Mutating a minibinder against Xaa-Pro dipeptidase

The target is a bacterial Xaa-Pro dipeptidase: MTAVTARLPEQFADLEPFARIWSLETGQQRWEQRLRSTMAELQAFYDAVFPRAEAILEYLDPLPLDDLPDQAINLMRLLYSLSIVSMATDLFKQPKTPDSGATYLDWVIEPFP

The starting minibinder is: MKKKFSEKEINELLFEYHKLIYKITVEGKINVKKIKEFKKKIEKALDQGITNRIFYLAYRLFKLILKNFQ

The two are predicted to dock like this:
């Protein structure tokens, strides 16, 4: 909630506004952020971060995941947020592949087992 | 020989991905066997030319996660 210093490595400084909102400490916090966001907000996040996903993954690839620096942890958290947001935005963002299962969209809204 | 994924099969993979990613990212539960099995399914889809953006993200993310459990 309080964003005071750079969360991300300098090469990803353009993503700092999204990191303040989405690079949250816990998975539950990131899930709740998705639930309270509008589709426009989810789309803005997806559009900004998804094109950078390859670069983020390449940045993380050589690092030991059991000993990440704080800024790399924040990048990993950003990827986790991207992964849960992408299902909602990608289905709505691809007009030639309409929701091929209304049940699927309804299921995503419900708690998972 | 059928090497393409049907629309139904693609949707089933997306559903499976969503369940796995929720368990990993929200519940903090890493099931290495299930992640490896799913990664192989995604590899097969990518090898057959499926260009869904989510599949590529899923593949790369799971590859990264699995590195920690080698």
């Amino acid at each position: 909630m309080t964003a005071v210093t750079a969360r991300l490595p300098e090469q990803f400084a353009d993503l700092e506004p999204f990191a303040r909102i989405w690079s949250l400490e816990t998975g539950q916090q990131r899930w709740e952020q998705r639930l309270r966001s509008t589709m426009a907000e989810l789309q803005a996040f997806y559009d900004a971060v998804f094109p950078r996903a390859e670069a983020i993954l390449e940045y993380l690839d050589p690092l030991p995941l059991d000993d990440l620096p704080d800024q790399a942890i924040n990048l990993m958290r950003l990827l986790y947020s991207l992964s849960i947001v992408s299902m909602a935005t990608d289905l709505f963002k691809q007009p030639k592949t309409p929701d091929s299962g209304a049940t699927y969209l309804d299921w995503v809204i419900e708690p998972f087992p | 020989m059928k090497k393409k994924f049907s629309e139904k099969e693609i949707n089933e993979l997306l559903f499976e991905y969503h369940k796995l990613i929720y368990k990993i990212t929200v519940e903090g539960k890493i099931n290495v066997k299930k992640i490896k099995e799913f990664k192989k399914k995604i590899e097969k889809a990518l090898d057959q030319g499926i260009t869904n953006r989510i599949f590529y993200l899923a593949y790369r993310l799971f590859k990264l996660i699995l590195k920690n459990f080698q």

All structures and binding effects described here are computed predictions, and none is an experimental finding.

1. E7D+I21T+V26I+Y56L scores far below the starting sequence, which remains the working design. The variant has no reliable placement, so only the old contacts offer clues. Binder Ile21 rests on target Ser83, Val26 on target Gly27 and Trp31, and Tyr56 hydrogen-bonds to target Glu54. Leucine cannot make that bond and threonine offers less nonpolar surface, so either could contribute.

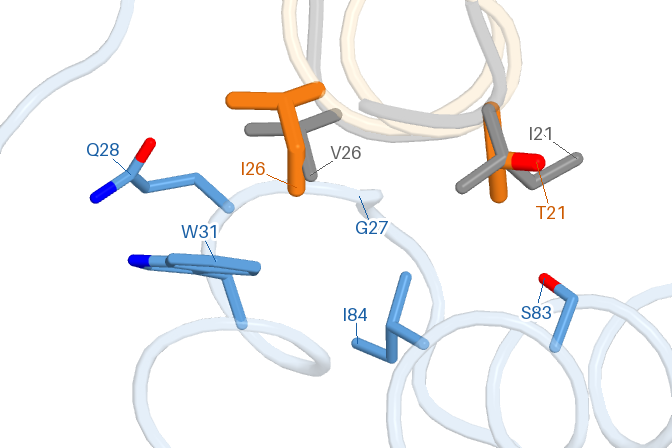
V26I and I21T overlaid on the earlier pose, with old side chains gray, new ones orange, and target residues including Trp31 and Ser83 blue. In every panel, a dashed line is a polar contact in that particular model; the text counts only contacts that most of the models share.

2. I54T+L61G+L64Q is predicted to destabilize the complex severely, leaving its geometry uncertain. In the working design's third helix, Ile54 lies against target Asp90 and Leu64 sits among target Leu60, Leu65 and Met76. A polar glutamine probably suits that greasy patch poorly, and glycine may weaken the helix itself.

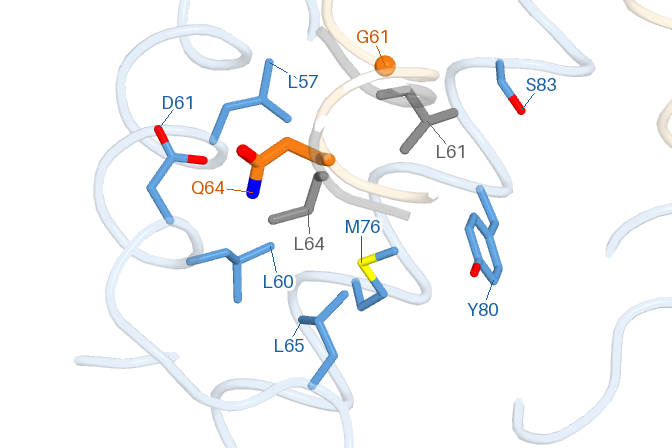
L64Q and L61G superimposed on the earlier pose, near target Leu60, Leu65, Met76 and Tyr80.

3. With Y22F+T25V+L57T+L64E, the design scores far lower and cannot be placed with confidence. Two binder leucines turn polar: Leu57, which covers target Phe50 and Leu82, and Leu64, whose hydrophobic site would now have to accept a charge. These seem likelier causes than the milder mutations facing target Trp31 and Tyr80, though the step cannot separate them.

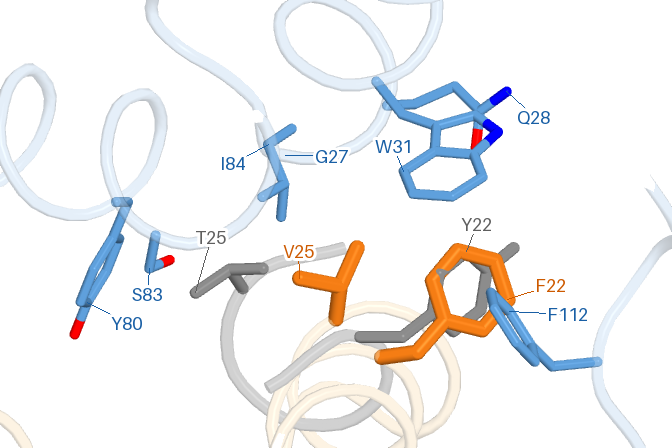
T25V and Y22F laid onto the earlier pose, beside target Gly27, Trp31 and Tyr80.

4. F15I+K19D+V26I+R53K scores about level with the working design and is not kept. Binder Ile15 loses the phenylalanine's packing against target Tyr104 and Trp107. Meanwhile, binder Ile26 adds a contact with target Gln28, and Lys53 hydrogen-bonds to target Tyr46. Gains and losses may simply cancel.

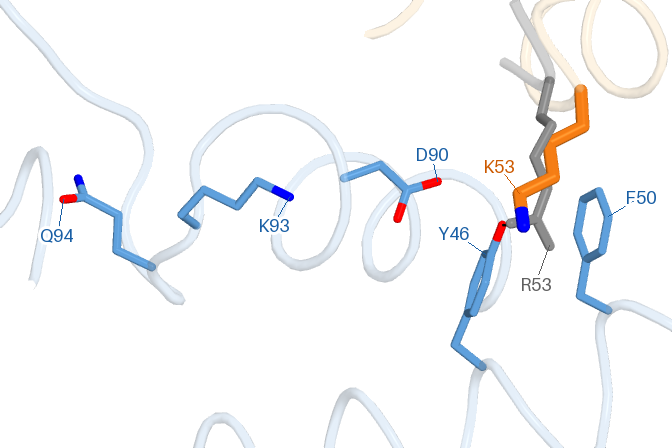
R53K with target Tyr46, Phe50, Asp90 and Lys93.

5. L14K+H18E+T25D is predicted to stabilize the complex and becomes the working design. Binder Glu18 keeps the histidine's packing on target Trp31 and Met87, and adds contact with Phe92, a salt bridge to Arg34 and a hydrogen bond to Thr97. Binder Asp25 replaces a backbone hydrogen bond to target Arg30 with a salt bridge, and also bonds to Trp31. Binder position 14 moves from target Met87 to Leu91. Pairing first-helix carboxylates with the target's arginines plausibly explains the gain.

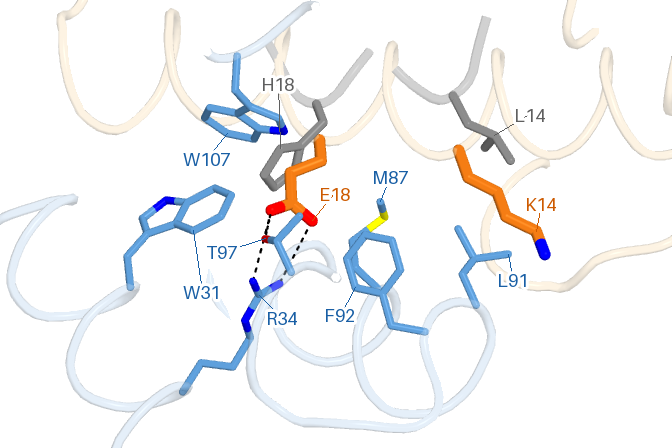
H18E and L14K among target Trp31, Arg34, Met87, Leu91 and Thr97.

6. I24L+F55L+Y56W+N68K scores above the working design, and all four mutations carry forward. Where binder Tyr56 offered a hydrogen bond to target Glu54, tryptophan spreads across target Phe50, Ala53, Glu54 and Leu57. That broader cover is the likeliest benefit, since binder positions 24 and 68 keep their partners, target Tyr80 and Leu65, and position 55 has no lasting contact.

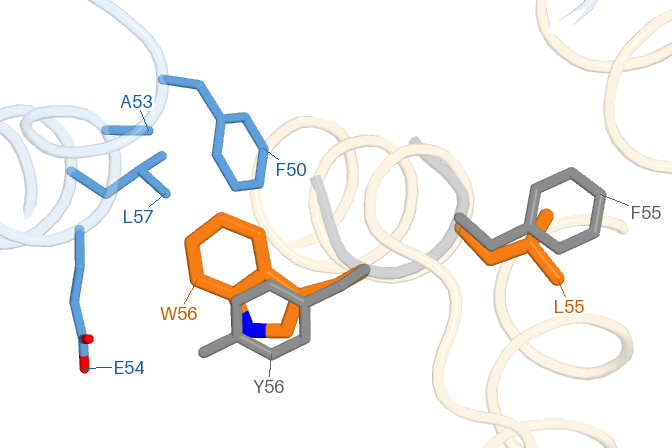
Y56W and F55L, shown with target Phe50, Ala53, Glu54 and Leu57.

7. For Y17I+E18K+V26A+K68L, the prediction is a strongly destabilized complex with no dependable arrangement. Lysine at binder position 18 would put a positive charge beside target Arg34, presumably turning attraction into repulsion. The binder also gives up Tyr17's hydrogen bond to target Ser83 and some bulk against Gly27 and Trp31.

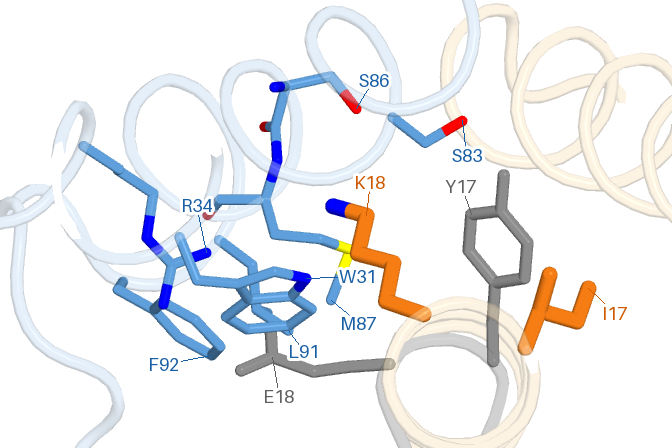
E18K and Y17I mapped onto the earlier pose, with target Trp31, Arg34 and Ser83.

8. N11D+Y17F+R53K leaves predicted stability essentially unchanged, and the working design stands. Binder Phe17 still lies against target Ser83, Lys53 against target Phe50, and Asp11 against target Leu91. The hydrogen bonds to target Ser83 and Tyr46 disappear, which suggests that they matter little while the packing survives.

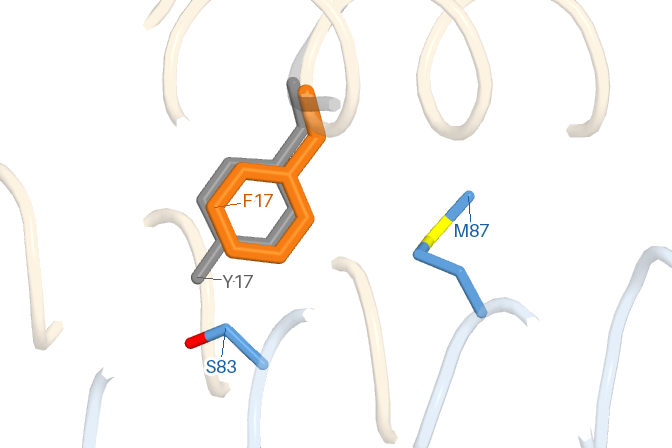
Y17F next to target Ser83 and Met87.

9. K8R+K14W+F15H+R60M falls far below the working design. Binder His15 fails to hold the phenylalanine's contacts with target Leu91 and Phe92, and Trp14 keeps target Leu91 but loses Met87. Binder Met60 still touches target Leu57 but cannot replace the arginine's salt bridge to Glu54. The whole binder shifts, perhaps because both contacting helices lose their grip together.

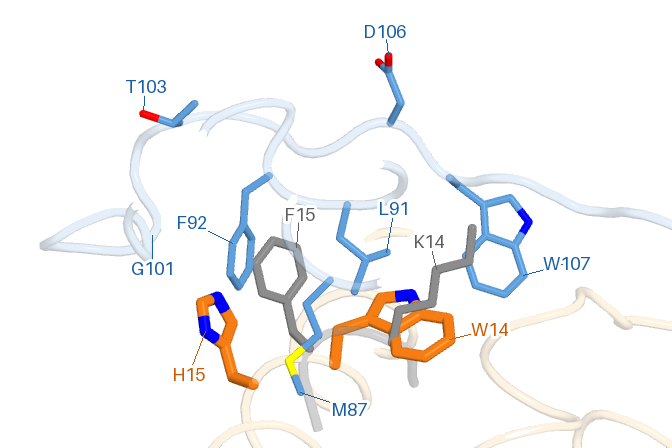
F15H and K14W near target Met87, Leu91 and Phe92.

10. A large predicted destabilization follows K8E+Y22D+L57A+R60N, with no trustworthy model of the complex. Judging from the old contacts, the binder loses Tyr22's ring against target Trp31, most of its Leu57 side chain against target Leu82 and Ser83, and Arg60's charge opposite target Glu54. Any of these could be costly.

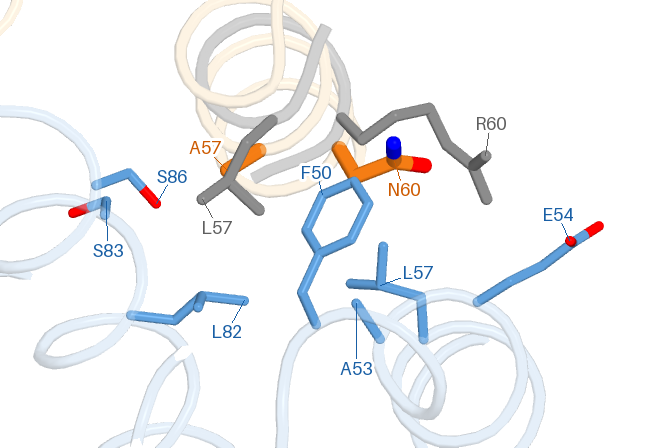
L57A and R60N set on the earlier pose, facing target Glu54, Leu57, Leu82 and Ser83.

11. K8R+I54H+L57W+R60V scores far below the working design, and its position on the target is unresolved. Binder Ile54 normally fits against target Ser86, Met87 and Asp90, with binder Leu57 nearby on Leu82 and Ser83. Rigid rings may crowd this stretch of target helix, while valine at binder position 60 removes the salt bridge again.

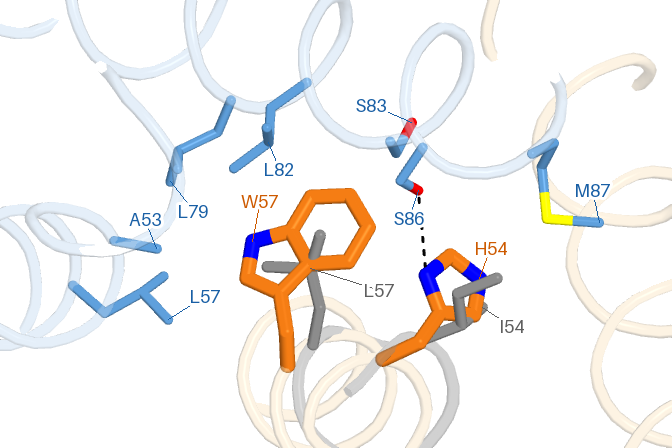
L57W and I54H overlaid on the earlier pose, against target Leu82, Ser83, Ser86 and Met87.

12. F15L+E18Q+R53E makes no appreciable difference to the score and is set aside. Binder Leu15 preserves the packing on target Leu91 and Phe92. Binder Gln18 hydrogen-bonds to target Arg34 and Thr97, so reach and polarity may count for more here than a full charge. Despite its reversed charge, binder Glu53 keeps the contacts with target Tyr46 and Phe50.

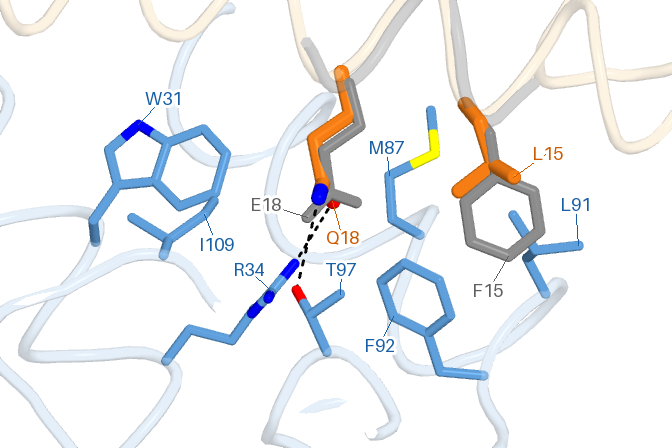
E18Q and F15L with target Arg34, Leu91, Phe92 and Thr97.

13. I21L+Y22F+N52S+F69Y scores above the working design and replaces it. Binder Leu21 adds target Ser83 to the isoleucine's contacts with Trp31 and Tyr80, and binder Phe22 stays on Trp31 without needing a hydroxyl. Binder positions 52 and 69 make no persistent contact. Elsewhere, binder Arg53 gains packing on target Tyr46, and binder Leu57 trades target Ser83 for Phe50. A closer overall fit seems plausible, but no single mutation can take the credit.

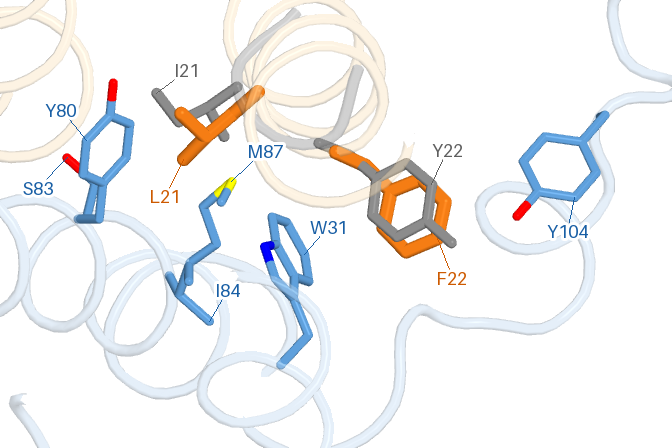
I21L and Y22F beside target Trp31, Tyr80 and Ser83.

14. E18D+L21F+D25E+V26F is predicted to destabilize the complex. Binder Asp18, one methylene shorter than glutamate, loses target Arg34, Thr97, Trp31 and Phe92, retaining only Met87. Binder Glu25 still pairs with target Arg30 but lets go of Trp31 and Tyr80, and binder Phe21 also leaves Trp31. Both charges are conserved, so side-chain length and shape appear to matter.

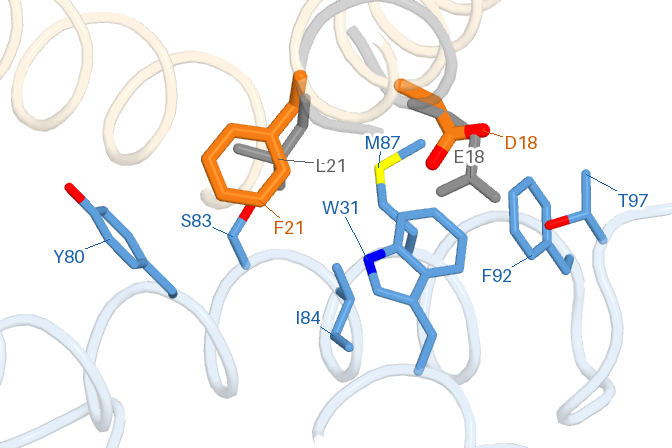
E18D and L21F among target Trp31, Tyr80, Ile84 and Met87.

15. With E18H+L24W+V26A+L61R, the score drops far below that of the working design, and no convincing binding mode emerges. Restoring histidine at binder position 18 forfeits the salt bridge to target Arg34. Binder Leu24 and Leu61 both lean on target Tyr80, where a bulky indole and a charged arginine may be hard to accommodate together.

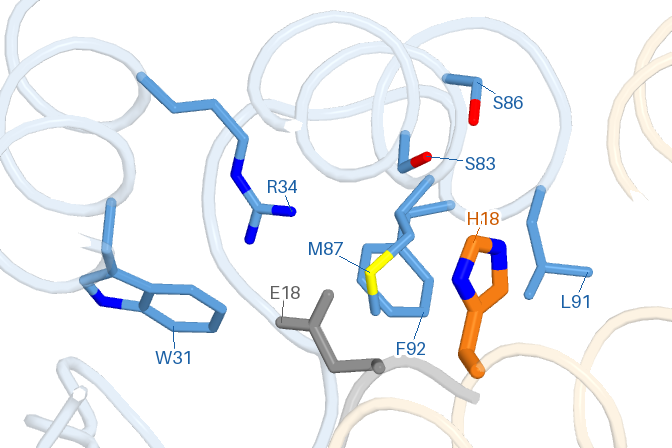
E18H with target Trp31, Arg34, Met87 and Phe92.

16. E18L+L24F+R60V+L61M is expected to destabilize the complex greatly. Binder Leu18 touches only target Met87, and Val60 keeps target Leu57 without bridging to Glu54. The binder shifts, and although its Met61 now reaches target Leu79 and Ser83 and its Phe24 stays on Tyr80, that packing apparently cannot make up for the missing polar contacts.

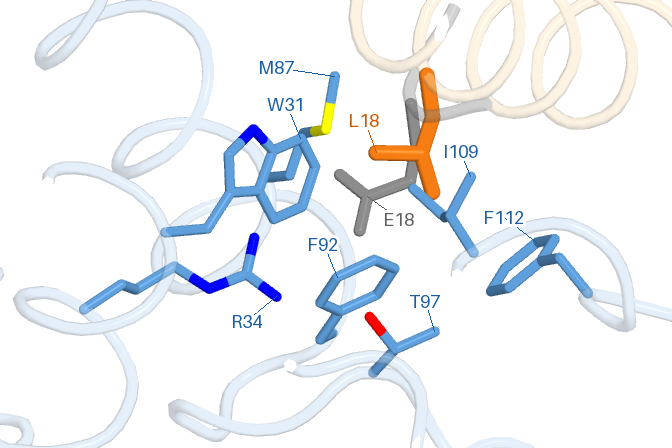
E18L near target Trp31, Arg34, Met87 and Thr97.

17. Y17R+D25Q+L61R+K67R scores far lower than the working design, with a structure too uncertain to interpret. Neutralizing binder Asp25 removes the charge that pairs with target Arg30. Arginines also replace binder Tyr17, on target Ser83 and Met87, and binder Leu61, on target Tyr80. Burying charges at those sites is probably expensive.

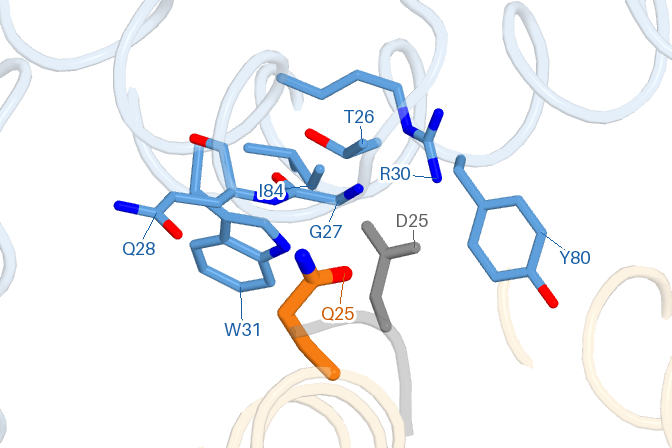
D25Q superimposed on the earlier pose, beside target Arg30, Trp31 and Tyr80.

18. K14R+F15I+L24F+R60Q is predicted to destabilize the complex sharply. Binder Ile15 only grazes the target where phenylalanine covered Leu91, Phe92, Pro98 and Gly101, and binder Gln60 loses the salt bridge to target Glu54. Binder Phe24 holds target Tyr80, but its neighbors Leu21 and Asp25 lose that contact. F15I was tolerated in step 4, so its cost may depend on the background, or the other mutations may dominate.

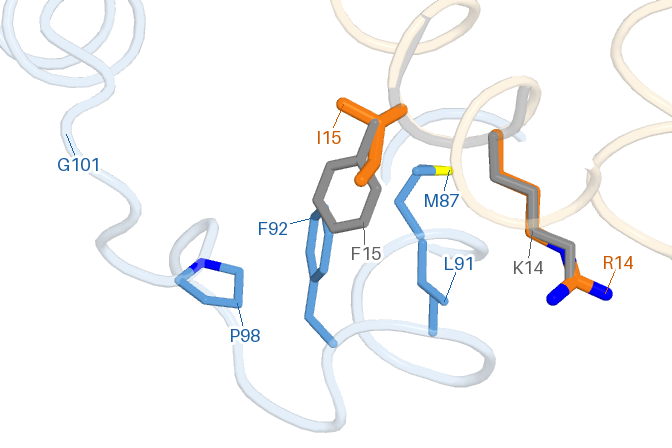
F15I and K14R with target Leu91, Phe92, Pro98 and Gly101.

The best design is the one from step 13, which combines the mutations of steps 5, 6 and 13 and scores far above the start, with a confidently modelled interface. Its sequence is: MKKKFSEKEINELKFEYEKLLFKLDVEGKINVKKIKEFKKKIEKALDQGITSRILWLAYRLFKLILKKYQ

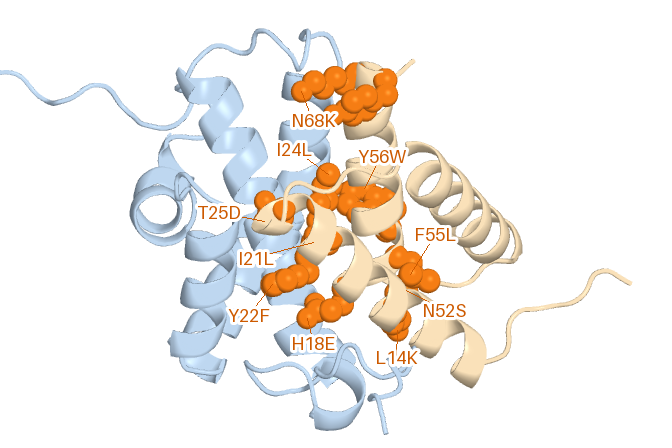
The whole final complex, with the target pale blue, the binder pale orange, and side chains that differ from the start as orange spheres.

The predictions favor a binder that lays two helices on this target, with hydrophobic packing around a few well-placed polar groups. On the first helix, they favor Glu18 reaching target Arg34 and Thr97, with glutamine an apparent substitute, and Asp25 meeting target Arg30 and Trp31. Around these, binder Leu21, Phe22, Leu24 and Val26 cover target Trp31 and Tyr80. An aromatic ring at binder position 17 suits target Ser83, and phenylalanine or leucine at 15 suits target Leu91 and Phe92.

On the third helix, they favor Trp56 over target Phe50 and its neighbors, aliphatic side chains at binder positions 54, 57, 61 and 64, and Arg60 opposite target Glu54. Binder Lys67 also pairs with target Asp61, while position 53 accepts either charge.

They argue against a short, basic or nonpolar residue at binder position 18, polar or charged replacements for the third helix's interface leucines, and loss of Arg60, whose every replacement comes with a large drop. Each step changes several residues, so these preferences are inferences from recurring patterns.